# Nanobody design against a dodecin domain protein

The target is a dodecin domain-containing protein from Gammaproteobacteria.

Target sequence: MNCIYDPRGERIAMTVSSVSTLTASSPESWQDALVRGVARARKTLRGIHRVEVIAERALVERGEIKNYEVELKIIFSLDD

Starting nanobody, numbered sequentially along the chain: QVQLQESGGGLVQPGGSLTLSCAASGYTFSTYSTGWFRQAPGKENEGVAAIDPSGGSITYADSVKGRFTISRDNAKDTVYLRMNSLKPEDTAIYYCASWKVNIESGSITFYWGQGTQVTVSS

Folding the sequences together gives this model.
Amino acid sequence: MNCIYDPRGERIAMTVSSVSTLTASSPESWQDALVRGVARARKTLRGIHRVEVIAERALVERGEIKNYEVELKIIFSLDD
Amino acid sequence: QVQLQESGGGLVQPGGSLTLSCAASGYTFSTYSTGWFRQAPGKENEGVAAIDPSGGSITYADSVKGRFTISRDNAKDTVYLRMNSLKPEDTAIYYCASWKVNIESGSITFYWGQGTQVTVSS
């Protein structure tokens, strides 16, 4: 758990949310890409309470979808 | 070097309004989340409002929702807090802060301003 401190060394109660973005992909589906993206974010971020899908993209080669990509906005609390 | 400088604080009557400004320098402000924190006498610092780098995601502490509005101007490297319907409970030192979270490591870079006093009293 990372604690954030003010200039006097007192602990900060972070009662507001922060936002990070990431891109995740899957050979199976956009839904699986979303699940993989959230799982990756959970390894390093605590307090995730909302995920917004900004975009769904697909890599197409020779007329076939080869990969599904999602761009995610991860909304999480810093108060831990 | 990195600097966050708050301004706009002062004494105001209950029900009044103030707008705080915070000028950032020494880093790429437009890529950081930024926000306002406050510390009242005898209390911990608490987050008041936060806004993401693009301005597309904004959050408020429950105690200020509907009364306070955060905004940012990335061309001027400045973040604002418009405070309406002020109450004695809003009395605090207000700090501007900026932060960036590395999603791969979870590490946080956090810059903190020097504070501006807001006093709400009859």

All structures and binding outcomes here come from computational prediction, not measurement.

## 1. G56W/V101Y/S105L

In the binder's CDR3, Val101 rests against target Phe76 and Ser105 grazes target Thr44, while Gly56 in CDR2 only brushes target Lys73. The substitutions seem to hurt predicted binding, so the starting sequence remains the working design. No reliable pose emerges. All three side chains grow, making crowding a plausible cause.

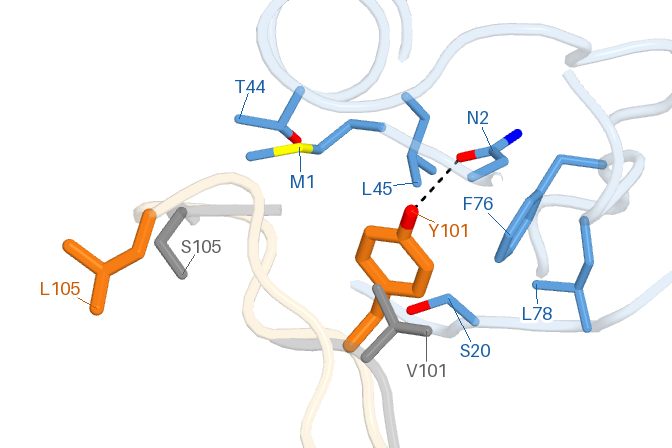
V101Y and S105L near target Thr44, Leu45 and Phe76, with old side chains gray, new ones orange and target residues blue. Throughout, dashed lines are the polar contacts of just the one model drawn; the text follows the consensus of the predictions, so the two can differ.

## 2. S57F/S105A/F110M

CDR2's Ser57 hydrogen-bonds to target Lys73, Ser105 skims target Thr44, and CDR3's Phe110 lies against target Ile4 and Ile12. The predicted affinity far exceeds that of the starting sequence, and this becomes the working design.

The pose shifts. Phe57 covers target strand residues Ser17, Ser18, Val19 and Ile75, and Val101 gains target Ser20 and Leu45. Ala105 and Met110 make no lasting contact, and the salt bridge from binder Asp52 to target Lys73 goes. Burying strand surface under a ring probably outweighs the losses, though no substitution is isolated.

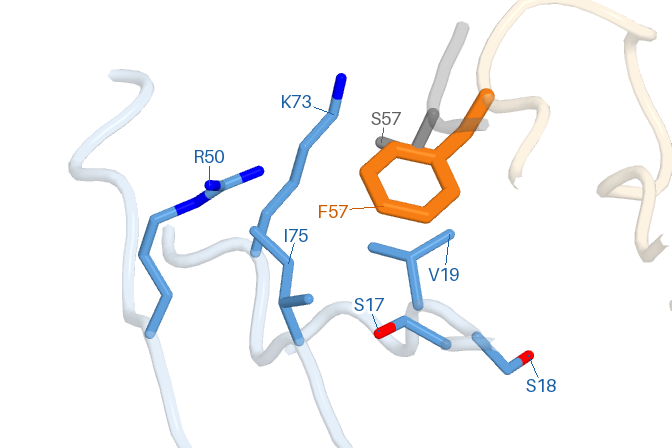
S57F beside target Ser17, Ser18, Val19, Lys73 and Ile75.

## 3. F57Y/T59S/E104Y

Phe57 covers the target strands, CDR2's Thr59 hydrogen-bonds to the backbone of target Ser17, and CDR3's Glu104 forms a salt bridge with target Arg40. This combination leaves predicted affinity about as it is, and is not kept. Tyr57 and Ser59 preserve their predecessors' contacts. Tyr104 loses the salt bridge, but binder Ile103 now leans on Arg40, perhaps compensating.

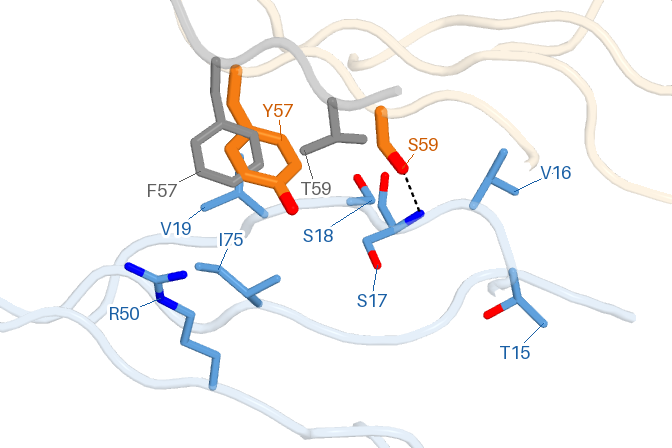
F57Y and T59S near target Ser17, Ser18, Val19 and Ile75.

## 4. S33P/N102D/S107N

Ser33 in CDR1 lightly touches target Ser18 and Val19, while CDR3's Asn102 and Ser107 graze target Thr44. The model flags this candidate as probably looser than the working design, which stands. Pro33 still brushes Ser18 and the other two remain marginal, so the contacts explain little. Proline may constrain CDR1 unfavorably.

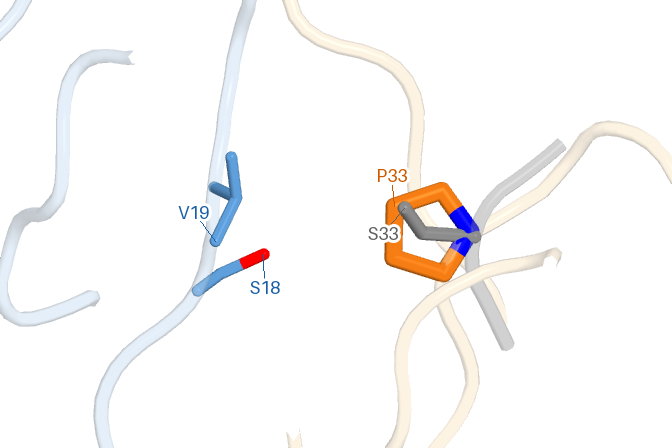
S33P next to target Ser18 and Val19.

## 5. D52T/N102E/G106N

CDR2's Asp52 sits against target Val19, and CDR3's Asn102 and Gly106 just reach target Thr44. Carrying these substitutions, the binder is impaired in predicted binding, and they are dropped. Asn106 gains a hydrogen bond to Thr44, but Glu102 makes no stable contact, Thr52 hardly reaches Val19, and Phe57 loses target Ser18. Looser CDR2 packing may cost more than the new bond returns.

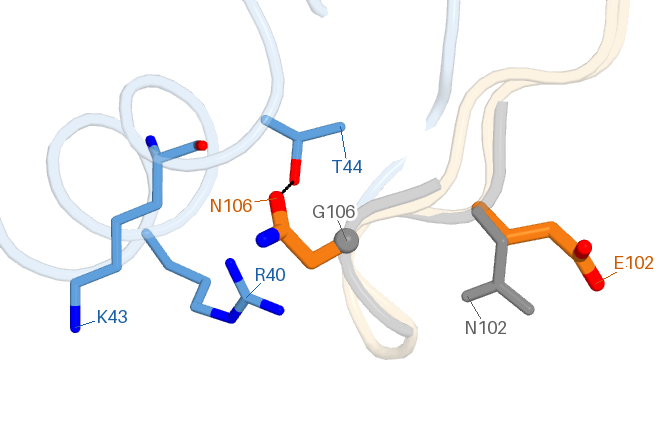
G106N and N102E near target Arg40, Lys43 and Thr44.

## 6. T59S/N102Q/M110V

Thr59 holds the backbone of target Ser17, Asn102 skims target Thr44, and Met110 has no regular partner. The set is expected to improve binding and becomes the working design. Ser59 keeps the hydrogen bond, Gln102 stays peripheral, and Val110 settles against target Ile4. That hydrophobic contact is a plausible source of the gain, although the three effects cannot be separated.

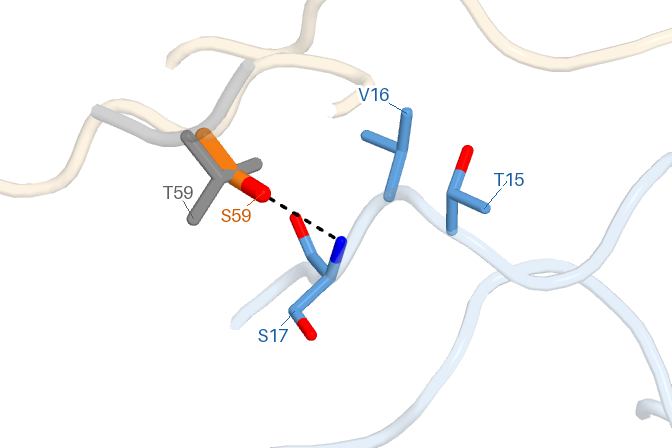
T59S alongside target Thr15, Val16 and Ser17.

## 7. W99I/V101T/G106K

Trp99 in CDR3 contacts target Ile4, Ser18 and Leu78 and hydrogen-bonds to Ser18. Val101 nestles among target Ser20, Leu45 and Phe76, and Gly106 brushes target Thr44. The changes seem to hurt predicted binding badly and are discarded.

Ile99 retains only Leu78, Thr101 only Leu45, and Lys106 stays marginal. Isoleucine has neither the indole's reach nor its hydrogen-bond donor, and threonine brings a hydroxyl into a largely nonpolar site, so both probably contribute.

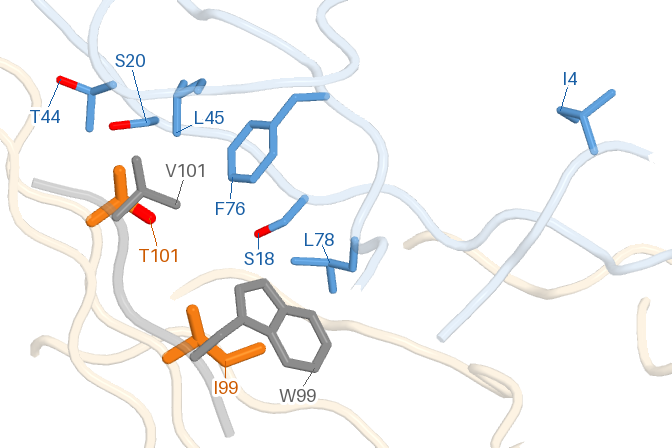
V101T and W99I among target Ile4, Ser18, Ser20, Leu45, Phe76 and Leu78.

## 8. S59D/S107Y/I108L

Ser59 bonds to the backbone of target Ser17. In CDR3, Ile108 rests on target Thr44, which Ser107 only grazes. The computed affinity trails that of the working design, which is retained. Asp59 keeps the bond and adds target Val16, Tyr107 remains peripheral, and Leu108 leaves Thr44, scarcely touching target Ile4. The lost packing, or a charge placed beside Val16, could be responsible.

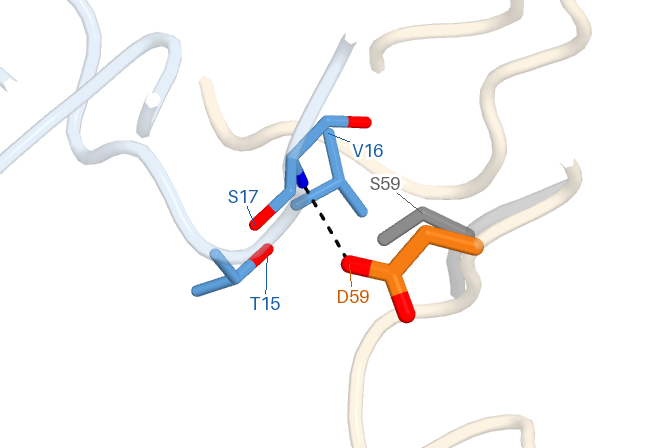
S59D beside target Thr15, Val16 and Ser17.

## 9. D52E/W99Y/I103T

Asp52 lies on target Val19, and Trp99 spans target Ile4, Ser18 and Leu78. CDR3's Ile103 packs against target Leu22 and Ala41, with a backbone hydrogen bond to target Thr44. These substitutions sharply weaken predicted affinity and are not adopted. The model finds no convincing pose, possibly because two hydrophobic anchors become smaller and more polar at once.

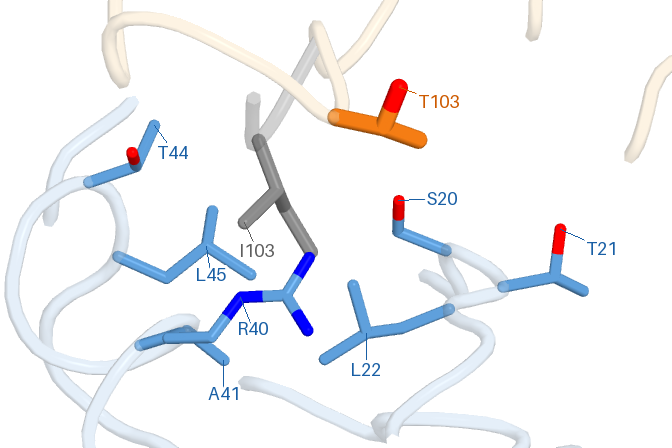
I103T laid onto the earlier design's pose, near target Leu22, Ala41, Thr44 and Leu45.

## 10. F57S/S59T/Q102N

Phe57 covers target Ser17, Ser18, Val19 and Ile75, Ser59 bonds to target Ser17, and Gln102 skims target Thr44. All three revert to their starting residues. The prediction marks this candidate as probably far looser, so the working design stays. Ser57 reaches only Val19, while Thr59 and Asn102 behave like the residues they replace. The missing ring is the likeliest explanation.

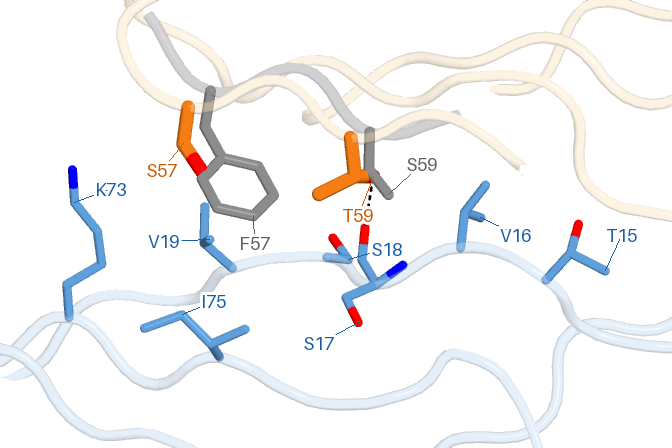
F57S and S59T near target Ser17, Ser18, Val19 and Ile75.

## 11. S59N/E104Q/I108L

Ser59 holds target Ser17, Glu104 pairs with target Arg40, and Ile108 leans on target Thr44. With these substitutions the binder is severely impaired in modelled binding, and none is kept.

Asn59 preserves the backbone bond and adds target Val16, but Gln104 and Leu108 both lose steady contact. Candidate 3 gave up the same salt bridge with little net effect, so that loss alone may not explain this result. I108L, shared with candidate 8, is also suspect.

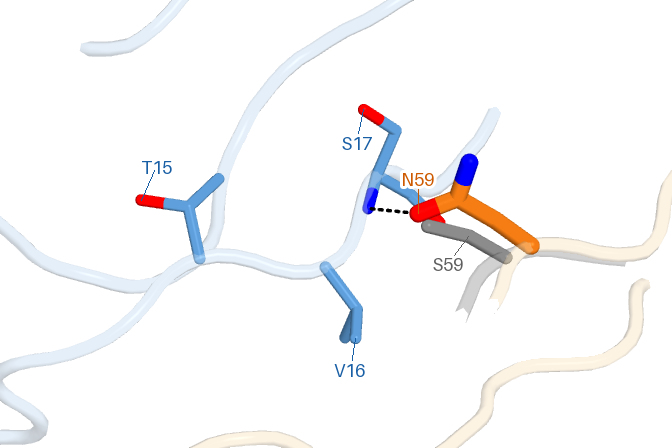
S59N next to target Thr15, Val16 and Ser17.

## 12. S33T/F57Y/V101G

Ser33 brushes target Ser18 and Val19, Phe57 lies across the target strands, and Val101 sits among target Ser20, Leu45 and Phe76. The combination is expected to weaken binding greatly and is set aside. No dependable pose results. Since Tyr57 was accommodated in candidate 3, suspicion falls on Gly101, which would empty a hydrophobic site and make CDR3 more flexible.

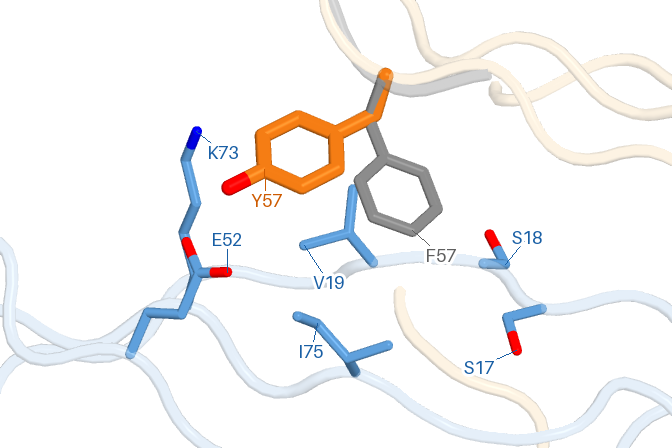
F57Y laid onto the earlier design's pose, beside target Ser17, Ser18, Val19 and Ile75.

## 13. F57Y/V101I/I103T

Phe57 rests on the target strands, Val101 against target Ser20, Leu45 and Phe76, and Ile103 against target Leu22 and Ala41. The changes appear very damaging to predicted binding, and the working design holds. Again the model cannot place the binder with confidence. I103T, shared with candidate 9, may sacrifice important nonpolar packing, and even the extra methyl of Ile101 may fit poorly.

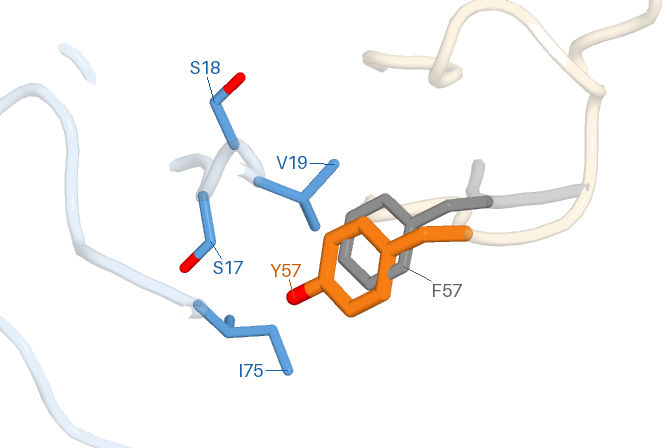
F57Y near target Ser17, Ser18, Val19 and Ile75.

## 14. F57S/S59T/E104D

Phe57 and Ser59 engage the target strand around Ser17, and Glu104 forms its salt bridge with target Arg40. The predicted affinity falls below that of the working design, which continues unchanged. The shorter Asp104 still reaches Arg40 and Thr59 keeps its backbone bond, but Ser57 touches only target Val19. This again points to the lost aromatic packing.

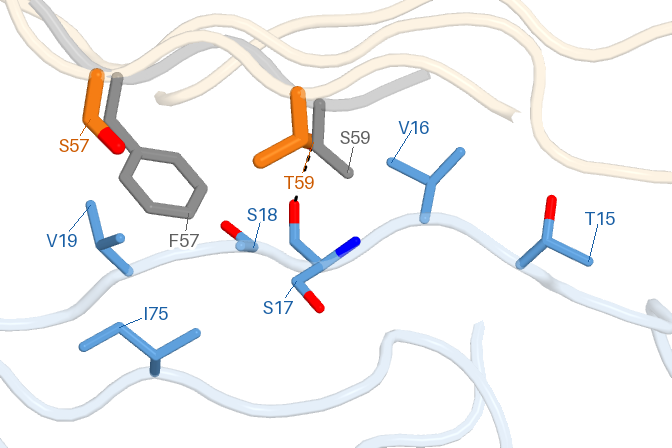
F57S and S59T beside target Val16, Ser17, Val19 and Ile75.

## 15. E104D/G106R/S107K

Glu104 pairs with target Arg40, while Gly106 and Ser107 graze Thr44 on the same target helix. These substitutions improve predicted affinity and enter the working design.

Asp104 keeps the salt bridge and Lys107 stays peripheral. Arg106 packs against target Lys43 despite their like charges. Contact along the aliphatic parts of these long side chains may outweigh the repulsion, but the contacts do not settle which change helps.

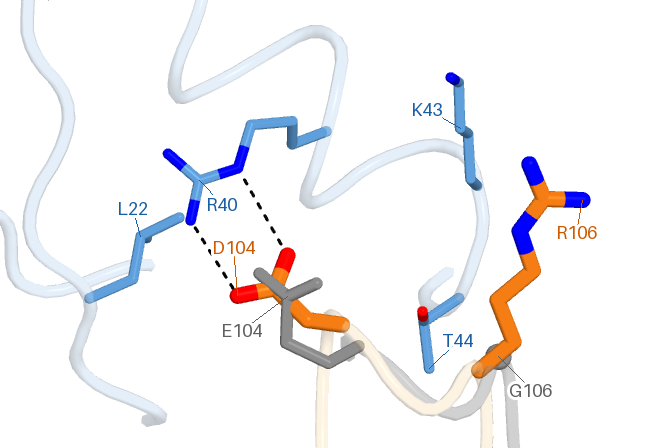
E104D and G106R near target Arg40, Lys43 and Thr44.

## 16. T34M/F57S/S59T

Thr34 in CDR1 has no consistent target contact, Phe57 covers the target strands, and Ser59 bonds to target Ser17. The model flags this candidate as probably much looser, and it is not carried forward. Met34 finds no partner and Thr59 keeps the bond. Ser57 touches target Val19 and hydrogen-bonds to target Lys73, while binder Asp52 slips off Val19. The polar bond apparently cannot replace the ring.

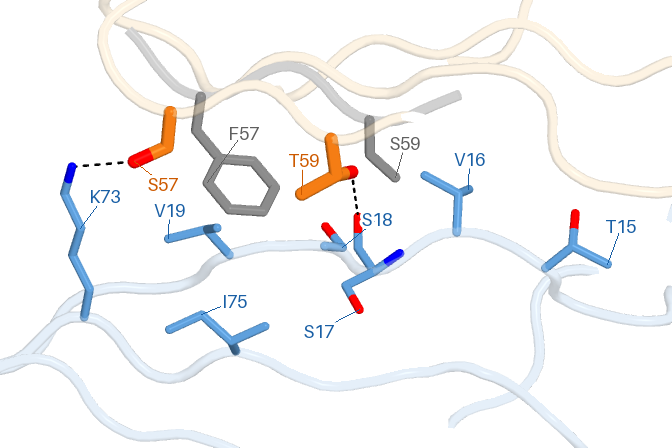
F57S and S59T near target Ser17, Val19, Lys73 and Ile75.

## What this target wants from a binder

The best design is candidate 15, which carries S57F/T59S/N102Q/E104D/S105A/G106R/S107K/F110V relative to the start. Its interface is modelled with confidence, and its predicted binding is far better than that of the starting nanobody.

Final sequence: QVQLQESGGGLVQPGGSLTLSCAASGYTFSTYSTGWFRQAPGKENEGVAAIDPSGGFISYADSVKGRFTISRDNAKDTVYLRMNSLKPEDTAIYYCASWKVQIDARKITVYWGQGTQVTVSS

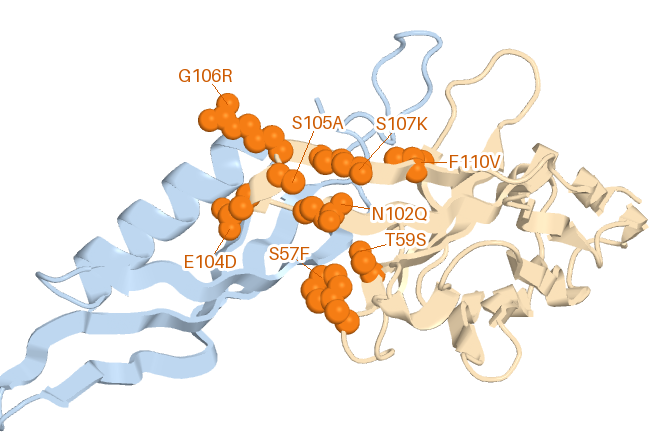
The final complex, with the target pale blue, the binder pale orange and side chains that differ from the start as orange spheres.

In CDR2, the predictions favor an aromatic ring at 57 over target Ser17, Ser18, Val19 and Ile75, preferably phenylalanine. They also favor keeping Asp52 against target Val19 and a small hydroxyl residue at 59 to bond with the backbone of target Ser17.

In CDR3, they favor the original hydrophobic anchors: Trp99 across target Ile4, Ser18 and Leu78, Val101 among target Ser20, Leu45 and Phe76, Ile103 on target Leu22 and Ala41, and Ile108 against target Thr44. An acidic residue at 104 suits target Arg40, and long basic side chains are accommodated at 106 and 107.

Since substitutions always came in groups, the cautions are inferences. The predictions argue against serine at 57, smaller or more polar residues at 99 and 103, either more or less bulk at 101, and leucine at 108. They also give little reason to trade close packing for an extra hydrogen bond.